Side-chain changes in a minibinder against an XRE family transcriptional regulator

The target is an XRE family transcriptional regulator from Bacillota, or possibly one domain of it.

Target sequence: MSTVAETVKRILDEQGRTQAWVIEKMNLINPGLHMEKSKFSAIAVGKRKMSSDELLTFCMALEVSPDEFIKKHDREKEVV

Starting binder sequence: EDEEARRFFRRAVRAFYFFFEQLRNEGKTKEEIERELERLFNLIVRHFQTRFGYFSESLLEKLRKKFEEVLRRVEQ

Co-folded model of the target and the binder:
Amino acid sequence: MSTVAETVKRILDEQGRTQAWVIEKMNLINPGLHMEKSKFSAIAVGKRKMSSDELLTFCMALEVSPDEFIKKHDREKEVV
Amino acid sequence: EDEEARRFFRRAVRAFYFFFEQLRNEGKTKEEIERELERLFNLIVRHFQTRFGYFSESLLEKLRKKFEEVLRRVEQ
């Protein structure tokens, strides 16, 4: 299961937001994105990759840092 | 001053570093990383103006400096 999908679902649950709400917000922020419910649902269950534009727009819509999508353990090894 | 805009700036800076690392880990070329980070910068600027309804030149200048800092890491 994708850690992106798990993170998306966790953030929506924590904020009490529906997929419909965040999709609408994402399309307001980034009109060229054309996010749709079927595509977002596939991302949320790990069947479709979330592009950089989609991830950024999601983060802006929910006002969260993309750090939510980073595994700290892996980054610490890279710094050494 | 505007606390919401400063939080936006912090998240934007983290977004630059996050996407740089993501693109590098995906094996993107230097030019692809630069292009994607430029798209990110422009999207962030547009969103700031839409969300806050004003232009904060000082915050946008700080954001541009961070964007250039990330781009320098790509060039190395």

However plausible they seem, all structures and binding effects described here are computed predictions, not measurements.

Step 1. Q22L replaces Gln22 in the binder's first helix, a residue with no consistent target contact. Following this change, the complex is predicted to be more stable. Leu22 only grazes the target's Ser52, so contacts explain little, though leucine may suit this edge of the interface better than a polar amide. The variant becomes the working design.

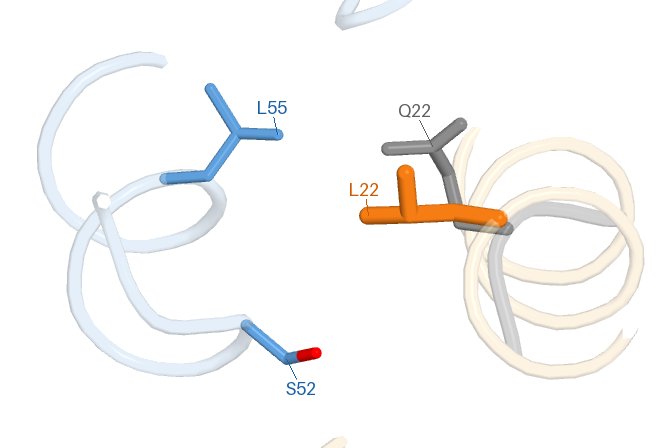
Q22L near target Ser52 and Leu55, with the old side chain in gray, the new one in orange and target residues in blue. These views use one predicted model apiece and draw its polar contacts as dashes; the text goes by what most predictions agree on, which may be fewer bonds.

Step 2. H47Y alters His47 in the binder's second helix, which rests against the target's Ile29 and Met60. Evaluated against the working design, its predicted effect on binding is strongly unfavorable. The variant cannot be placed reliably on the target, so its contacts are unknown. Tyrosine's longer ring and hydroxyl may not fit the space histidine occupies. His47 stays.

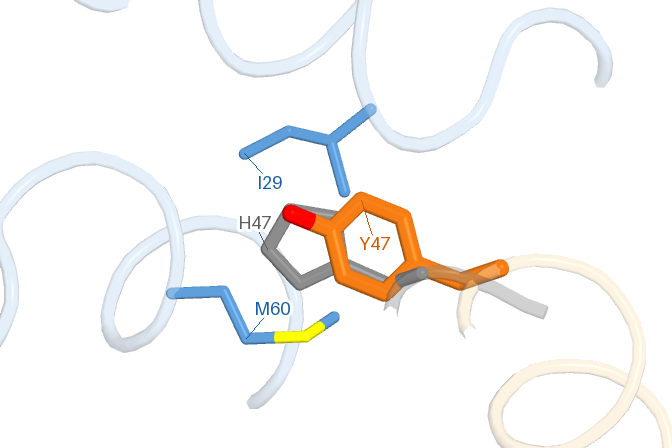
H47Y with target Ile29 and Met60.

Step 3. F8M replaces Phe8, a first-helix residue that just brushes the target's Met60. Adding this change should make binding much weaker, according to the prediction. No dependable complex emerges, and so light a contact hardly explains the loss. The rigid ring may also help hold the binder's helices together. Phe8 is kept.

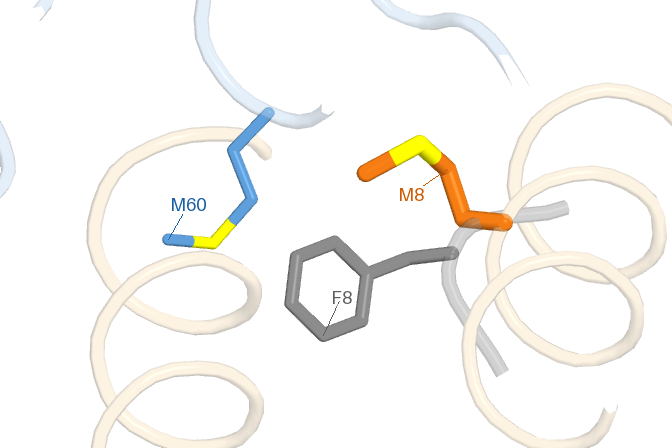
F8M beside target Met60.

Step 4. R14Q changes Arg14 in the first helix, which lies against the target's Asp67 and forms a salt bridge with it. The variant's predicted grip loosens sharply, and its position on the target is uncertain. Glutamine is shorter and uncharged, so loss of the ion pair is the likely cause. Arg14 remains.

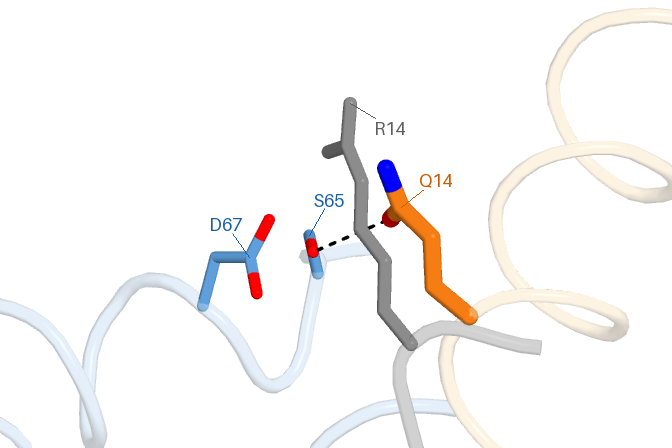
R14Q with target Ser65 and Asp67.

Step 5. F19M, E26I and I44G are made together. In the first helix, Phe19 contacts the target's Ser52, Leu55 and Leu56, and Glu26 forms a salt bridge with its Lys49. Ile44, in the second helix, also meets Leu56. Following these changes, the modelled complex is far less stable, with no trustworthy arrangement. Reduced nonpolar coverage, a lost charge pair and a helix-weakening glycine could each contribute, but their effects cannot be separated. None is retained.

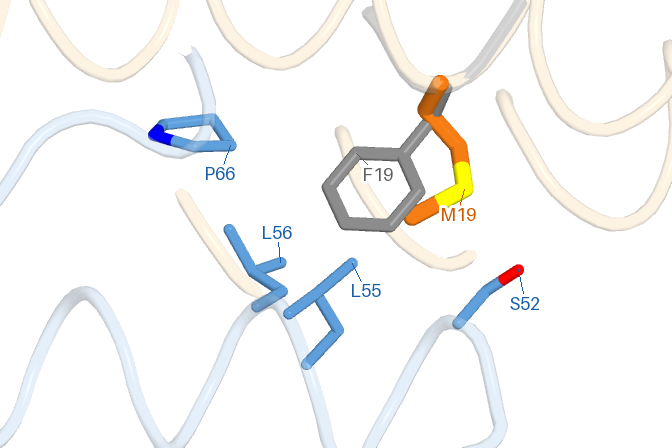
F19M, with the variant laid onto the earlier design's pose, beside target Ser52, Leu55, Leu56 and Pro66.

Step 6. A15Y enlarges Ala15, which sits in the first helix against the target's Pro66. The computed effect on binding is roughly neutral. Tyr15 reaches the target's Leu56, Cys59, Met60 and Pro66 and hydrogen-bonds to the backbone of Cys59 and Val64. The binder's Leu22 also settles against target Ser52, and its Glu26 hydrogen-bonds to that serine. However, Arg14 no longer lies against target Asp67, nor Phe19 against Leu55. The gains and losses may cancel, and the working design keeps Ala15.

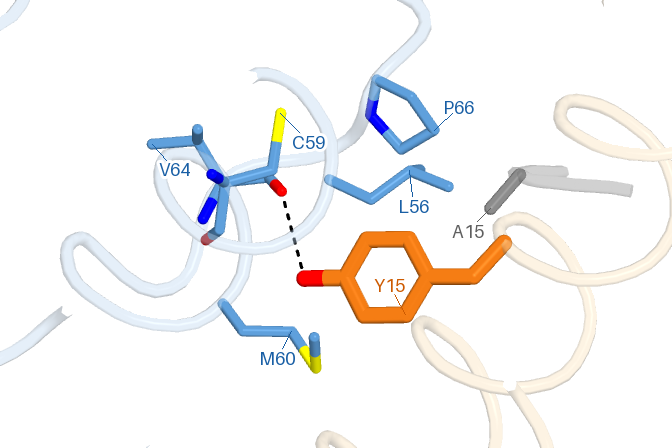
A15Y among target Leu56, Cys59, Met60, Val64 and Pro66.

Step 7. F18E replaces first-helix Phe18, whose ring lies against the target's Leu55, Pro66, Phe69 and Ile70. With this change, binding is expected to be much weaker, and no reliable binding mode is found. A carboxylate is costly to bury in a nonpolar patch, and the target's nearby Asp67 may repel it. The change is discarded.

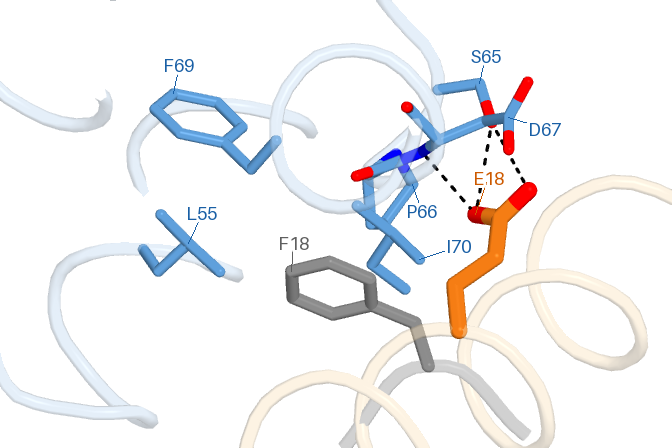
F18E with target Leu55, Pro66, Asp67, Phe69 and Ile70.

Step 8. A12G, E26Q and L43I are combined. In the first helix, Ala12 has no regular target contact and Glu26 pairs with the target's Lys49. Second-helix Leu43 touches the target's Asn30, Leu56 and Met60. The variant's predicted grip loosens, and its placement is unresolved. Glycine may destabilize the helix, glutamine gives up the salt bridge, and isoleucine reshapes a contact, but no single cause can be assigned. The set is dropped.

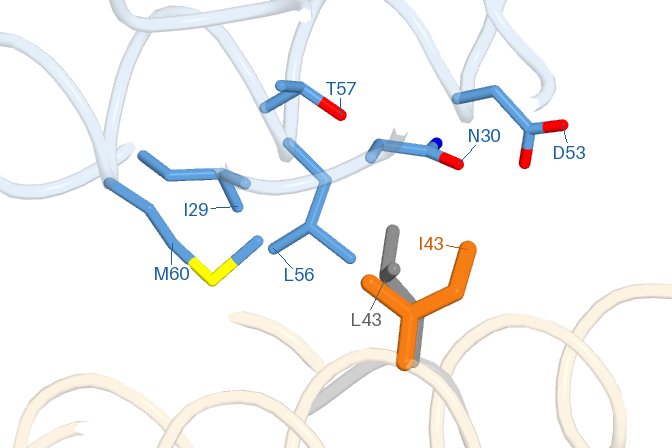
L43I with target Ile29, Asn30, Asp53, Leu56, Thr57 and Met60.

Step 9. F18L puts leucine in place of the binder's Phe18, over the target's Leu55, Pro66, Phe69 and Ile70. Following this change, the complex is predicted to be less stable, and its geometry is uncertain. The penalty is smaller than with glutamate, but nonpolar character alone seems insufficient. Leucine probably covers less of the patch than the ring does. Phe18 stays.

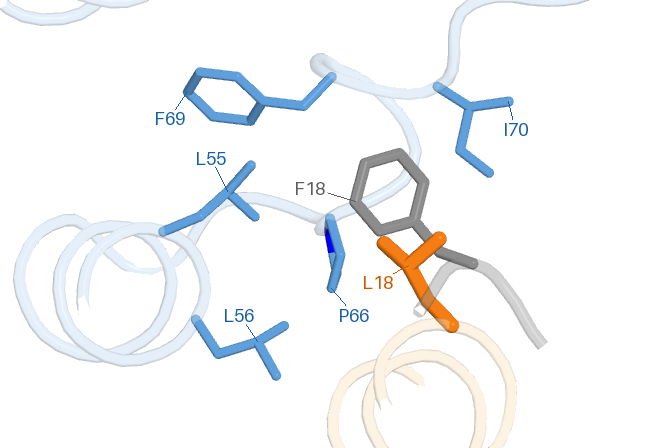
F18L with target Leu55, Leu56, Pro66, Phe69 and Ile70.

Step 10. R51N changes Arg51 in the second helix, the salt-bridge partner of the target's Glu63. For predicted binding, the call is strongly unfavorable. The variant has no well-defined position on the target. Asparagine lacks both the reach and the charge of arginine, which probably costs the pairing with this acidic loop residue. Arg51 is retained.

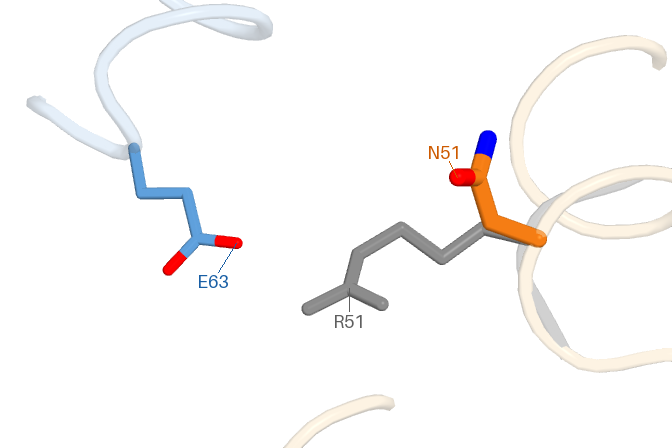
R51N, with the variant laid onto the earlier design's pose, near target Glu63.

Step 11. R11H replaces first-helix Arg11, which runs along the target's loop residues Glu63, Val64 and Ser65. Adding it to the binder is predicted to make binding much weaker, and the complex cannot be modelled with confidence. Histidine, short and mostly neutral, probably cannot follow the loop or complement its negative charge as arginine does. Arg11 stays.

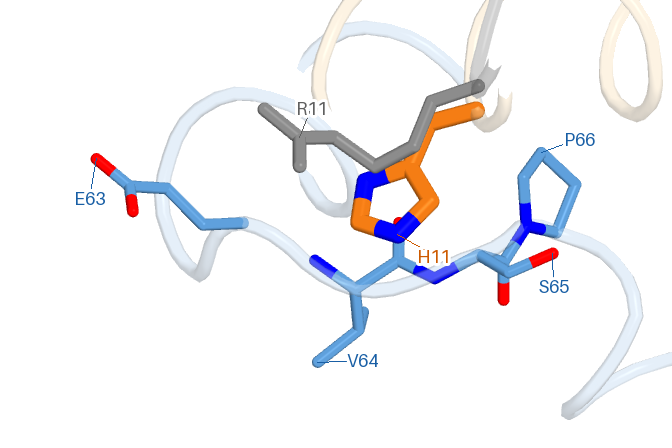
R11H with target Glu63, Val64, Ser65 and Pro66.

Step 12. F18M substitutes methionine for the binder's Phe18, again at the patch formed by the target's Leu55, Pro66, Phe69 and Ile70. The modelled grip loosens greatly, with no dependable placement. Together with the glutamate and leucine results, this suggests that the patch prefers a broad, rigid ring, although it does not explain why methionine fares worse than leucine. The working design is unchanged.

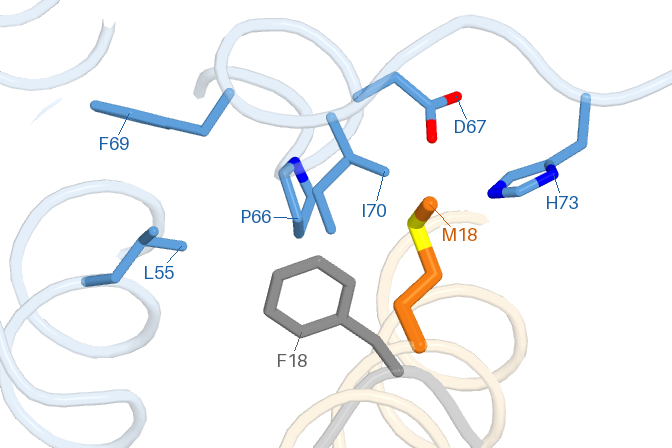
F18M with target Leu55, Pro66, Phe69, Ile70 and His73.

Step 13. L40A shortens Leu40, which extends from the second helix to the target's Ser52 and Leu56. Following this change, the computed complex is far less stable, and its arrangement is unclear. Alanine's methyl group probably leaves a gap beside target Leu56, a residue on which both binder helices converge. Leu40 is kept.

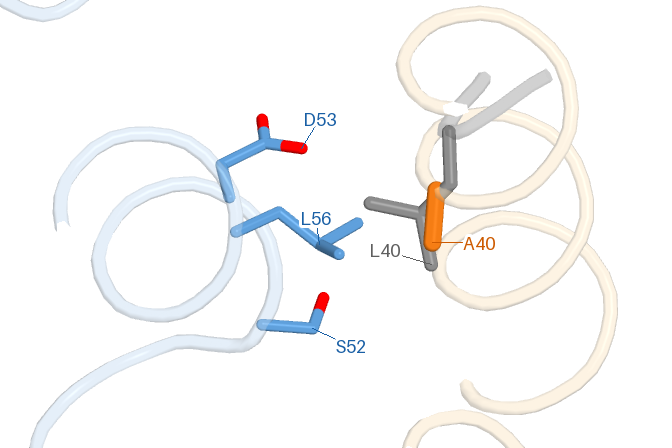
L40A with target Ser52, Asp53 and Leu56.

Step 14. L23F, N25A and L43I are introduced together. First-helix Leu23 and Asn25 have no consistent target contact, while Leu43 touches the target's Asn30, Leu56 and Met60. The predicted effect on binding is strongly favorable. Phe23 now rests on target Ser52, Ala25 remains out of contact, and Ile43 keeps only Leu56. The binder's Leu40 gains contact with target Asp53, and its Arg46 meets target Pro31 and hydrogen-bonds to the backbone of Ile29. The new ring may extend the interface and alanine may steady the helix, but no change can be credited alone. Since L43I also appears in the unfavorable set of step 8, its own effect is unknown. All three enter the working design.

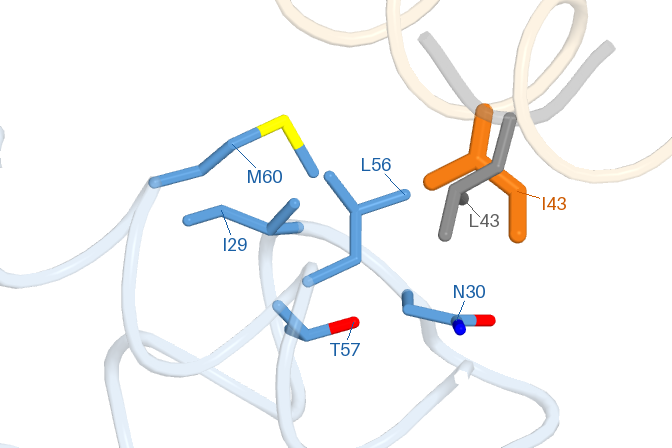
L43I with target Ile29, Asn30, Leu56, Thr57 and Met60.

Step 15. F41Y adds a hydroxyl to second-helix Phe41, which makes no sustained contact with the target. In the prediction, this change makes binding tighter. Tyr41 does not engage the target either, but the binder's Phe8 now sits against target Met60, while its Arg46 leaves target Pro31. The effect is presumably indirect, perhaps a small adjustment between the binder's helices. The change is carried forward.

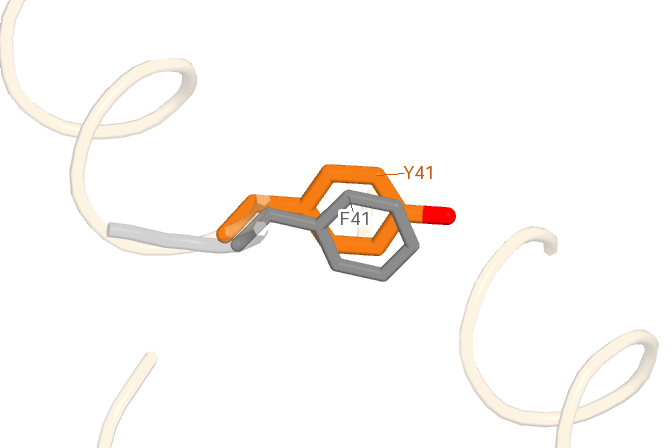
F41Y, with no target residue close enough to be drawn.

Step 16. E36Q neutralizes Glu36, a second-helix residue that skims the target's Ser52. The variant's predicted grip loosens markedly. The binder shifts on the target, leaving Gln36 in faint contact with target Asp53 and Leu56. The binder's Phe8 loses target Met60, and its Leu40 loses Asp53. Removing an acid near Asp53 might seem helpful, but the glutamate may help maintain the binder's orientation, in a way its own contacts do not explain. Glu36 stays.

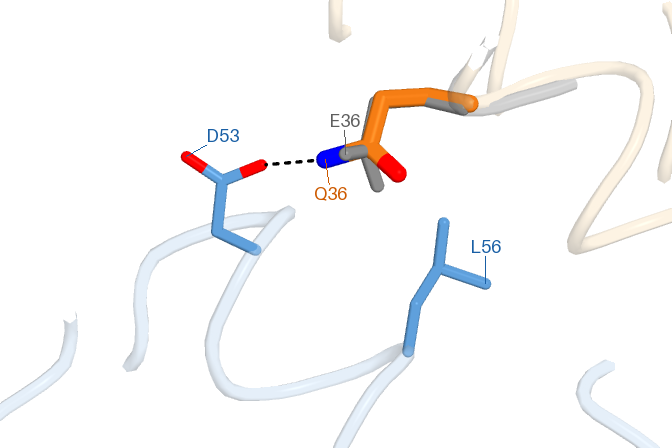
E36Q, with the old binder laid onto the new pose, beside target Asp53 and Leu56.

The best design overall comes from step 15 and carries Q22L, L23F, N25A, F41Y and L43I. It is predicted to bind far better than the starting design, with a confidently modelled interface.

Final binder sequence: EDEEARRFFRRAVRAFYFFFELFRAEGKTKEEIERELERLYNIIVRHFQTRFGYFSESLLEKLRKKFEEVLRRVEQ

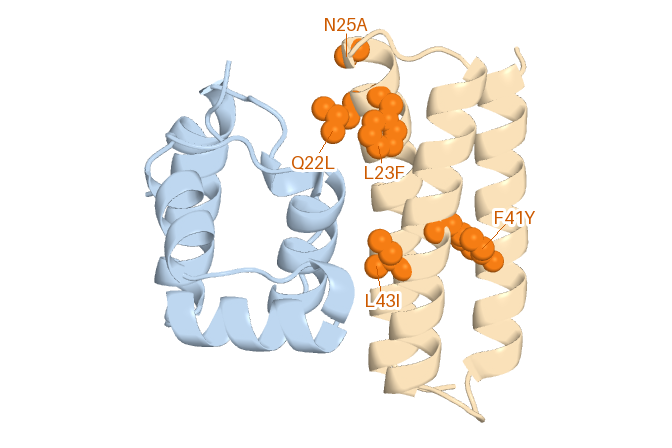
The whole final complex, with the target in pale blue, the binder in pale orange and side chains that differ from the start as orange spheres.

For this target, the predictions favor a nonpolar center bordered by positive charges. The binder's Phe18 covers the target's Leu55, Pro66 and Ile70, and no tested replacement matches its ring. Binder Phe19, Leu40, Ile43 and Ile44 surround target Leu56 with bulky nonpolar side chains, and Phe23 extends the surface to Ser52. Around target Met60, phenylalanine is preferred at binder position 8 and histidine at 47.

At the border, the predictions favor long, positive side chains: binder Arg11 along the target's Glu63 to Ser65 loop, Arg14 against Asp67 and Arg51 against Glu63. Binder Arg39 also pairs with target Asp53 in the final model, though that position is untested. Position 15 accepts alanine or tyrosine, and tyrosine is favored at 41 despite making no direct contact. The predictions argue against swapping the tested arginines for shorter neutral residues, placing an acid at 18, trimming Leu40, enlarging His47 to tyrosine or replacing Glu36 with glutamine.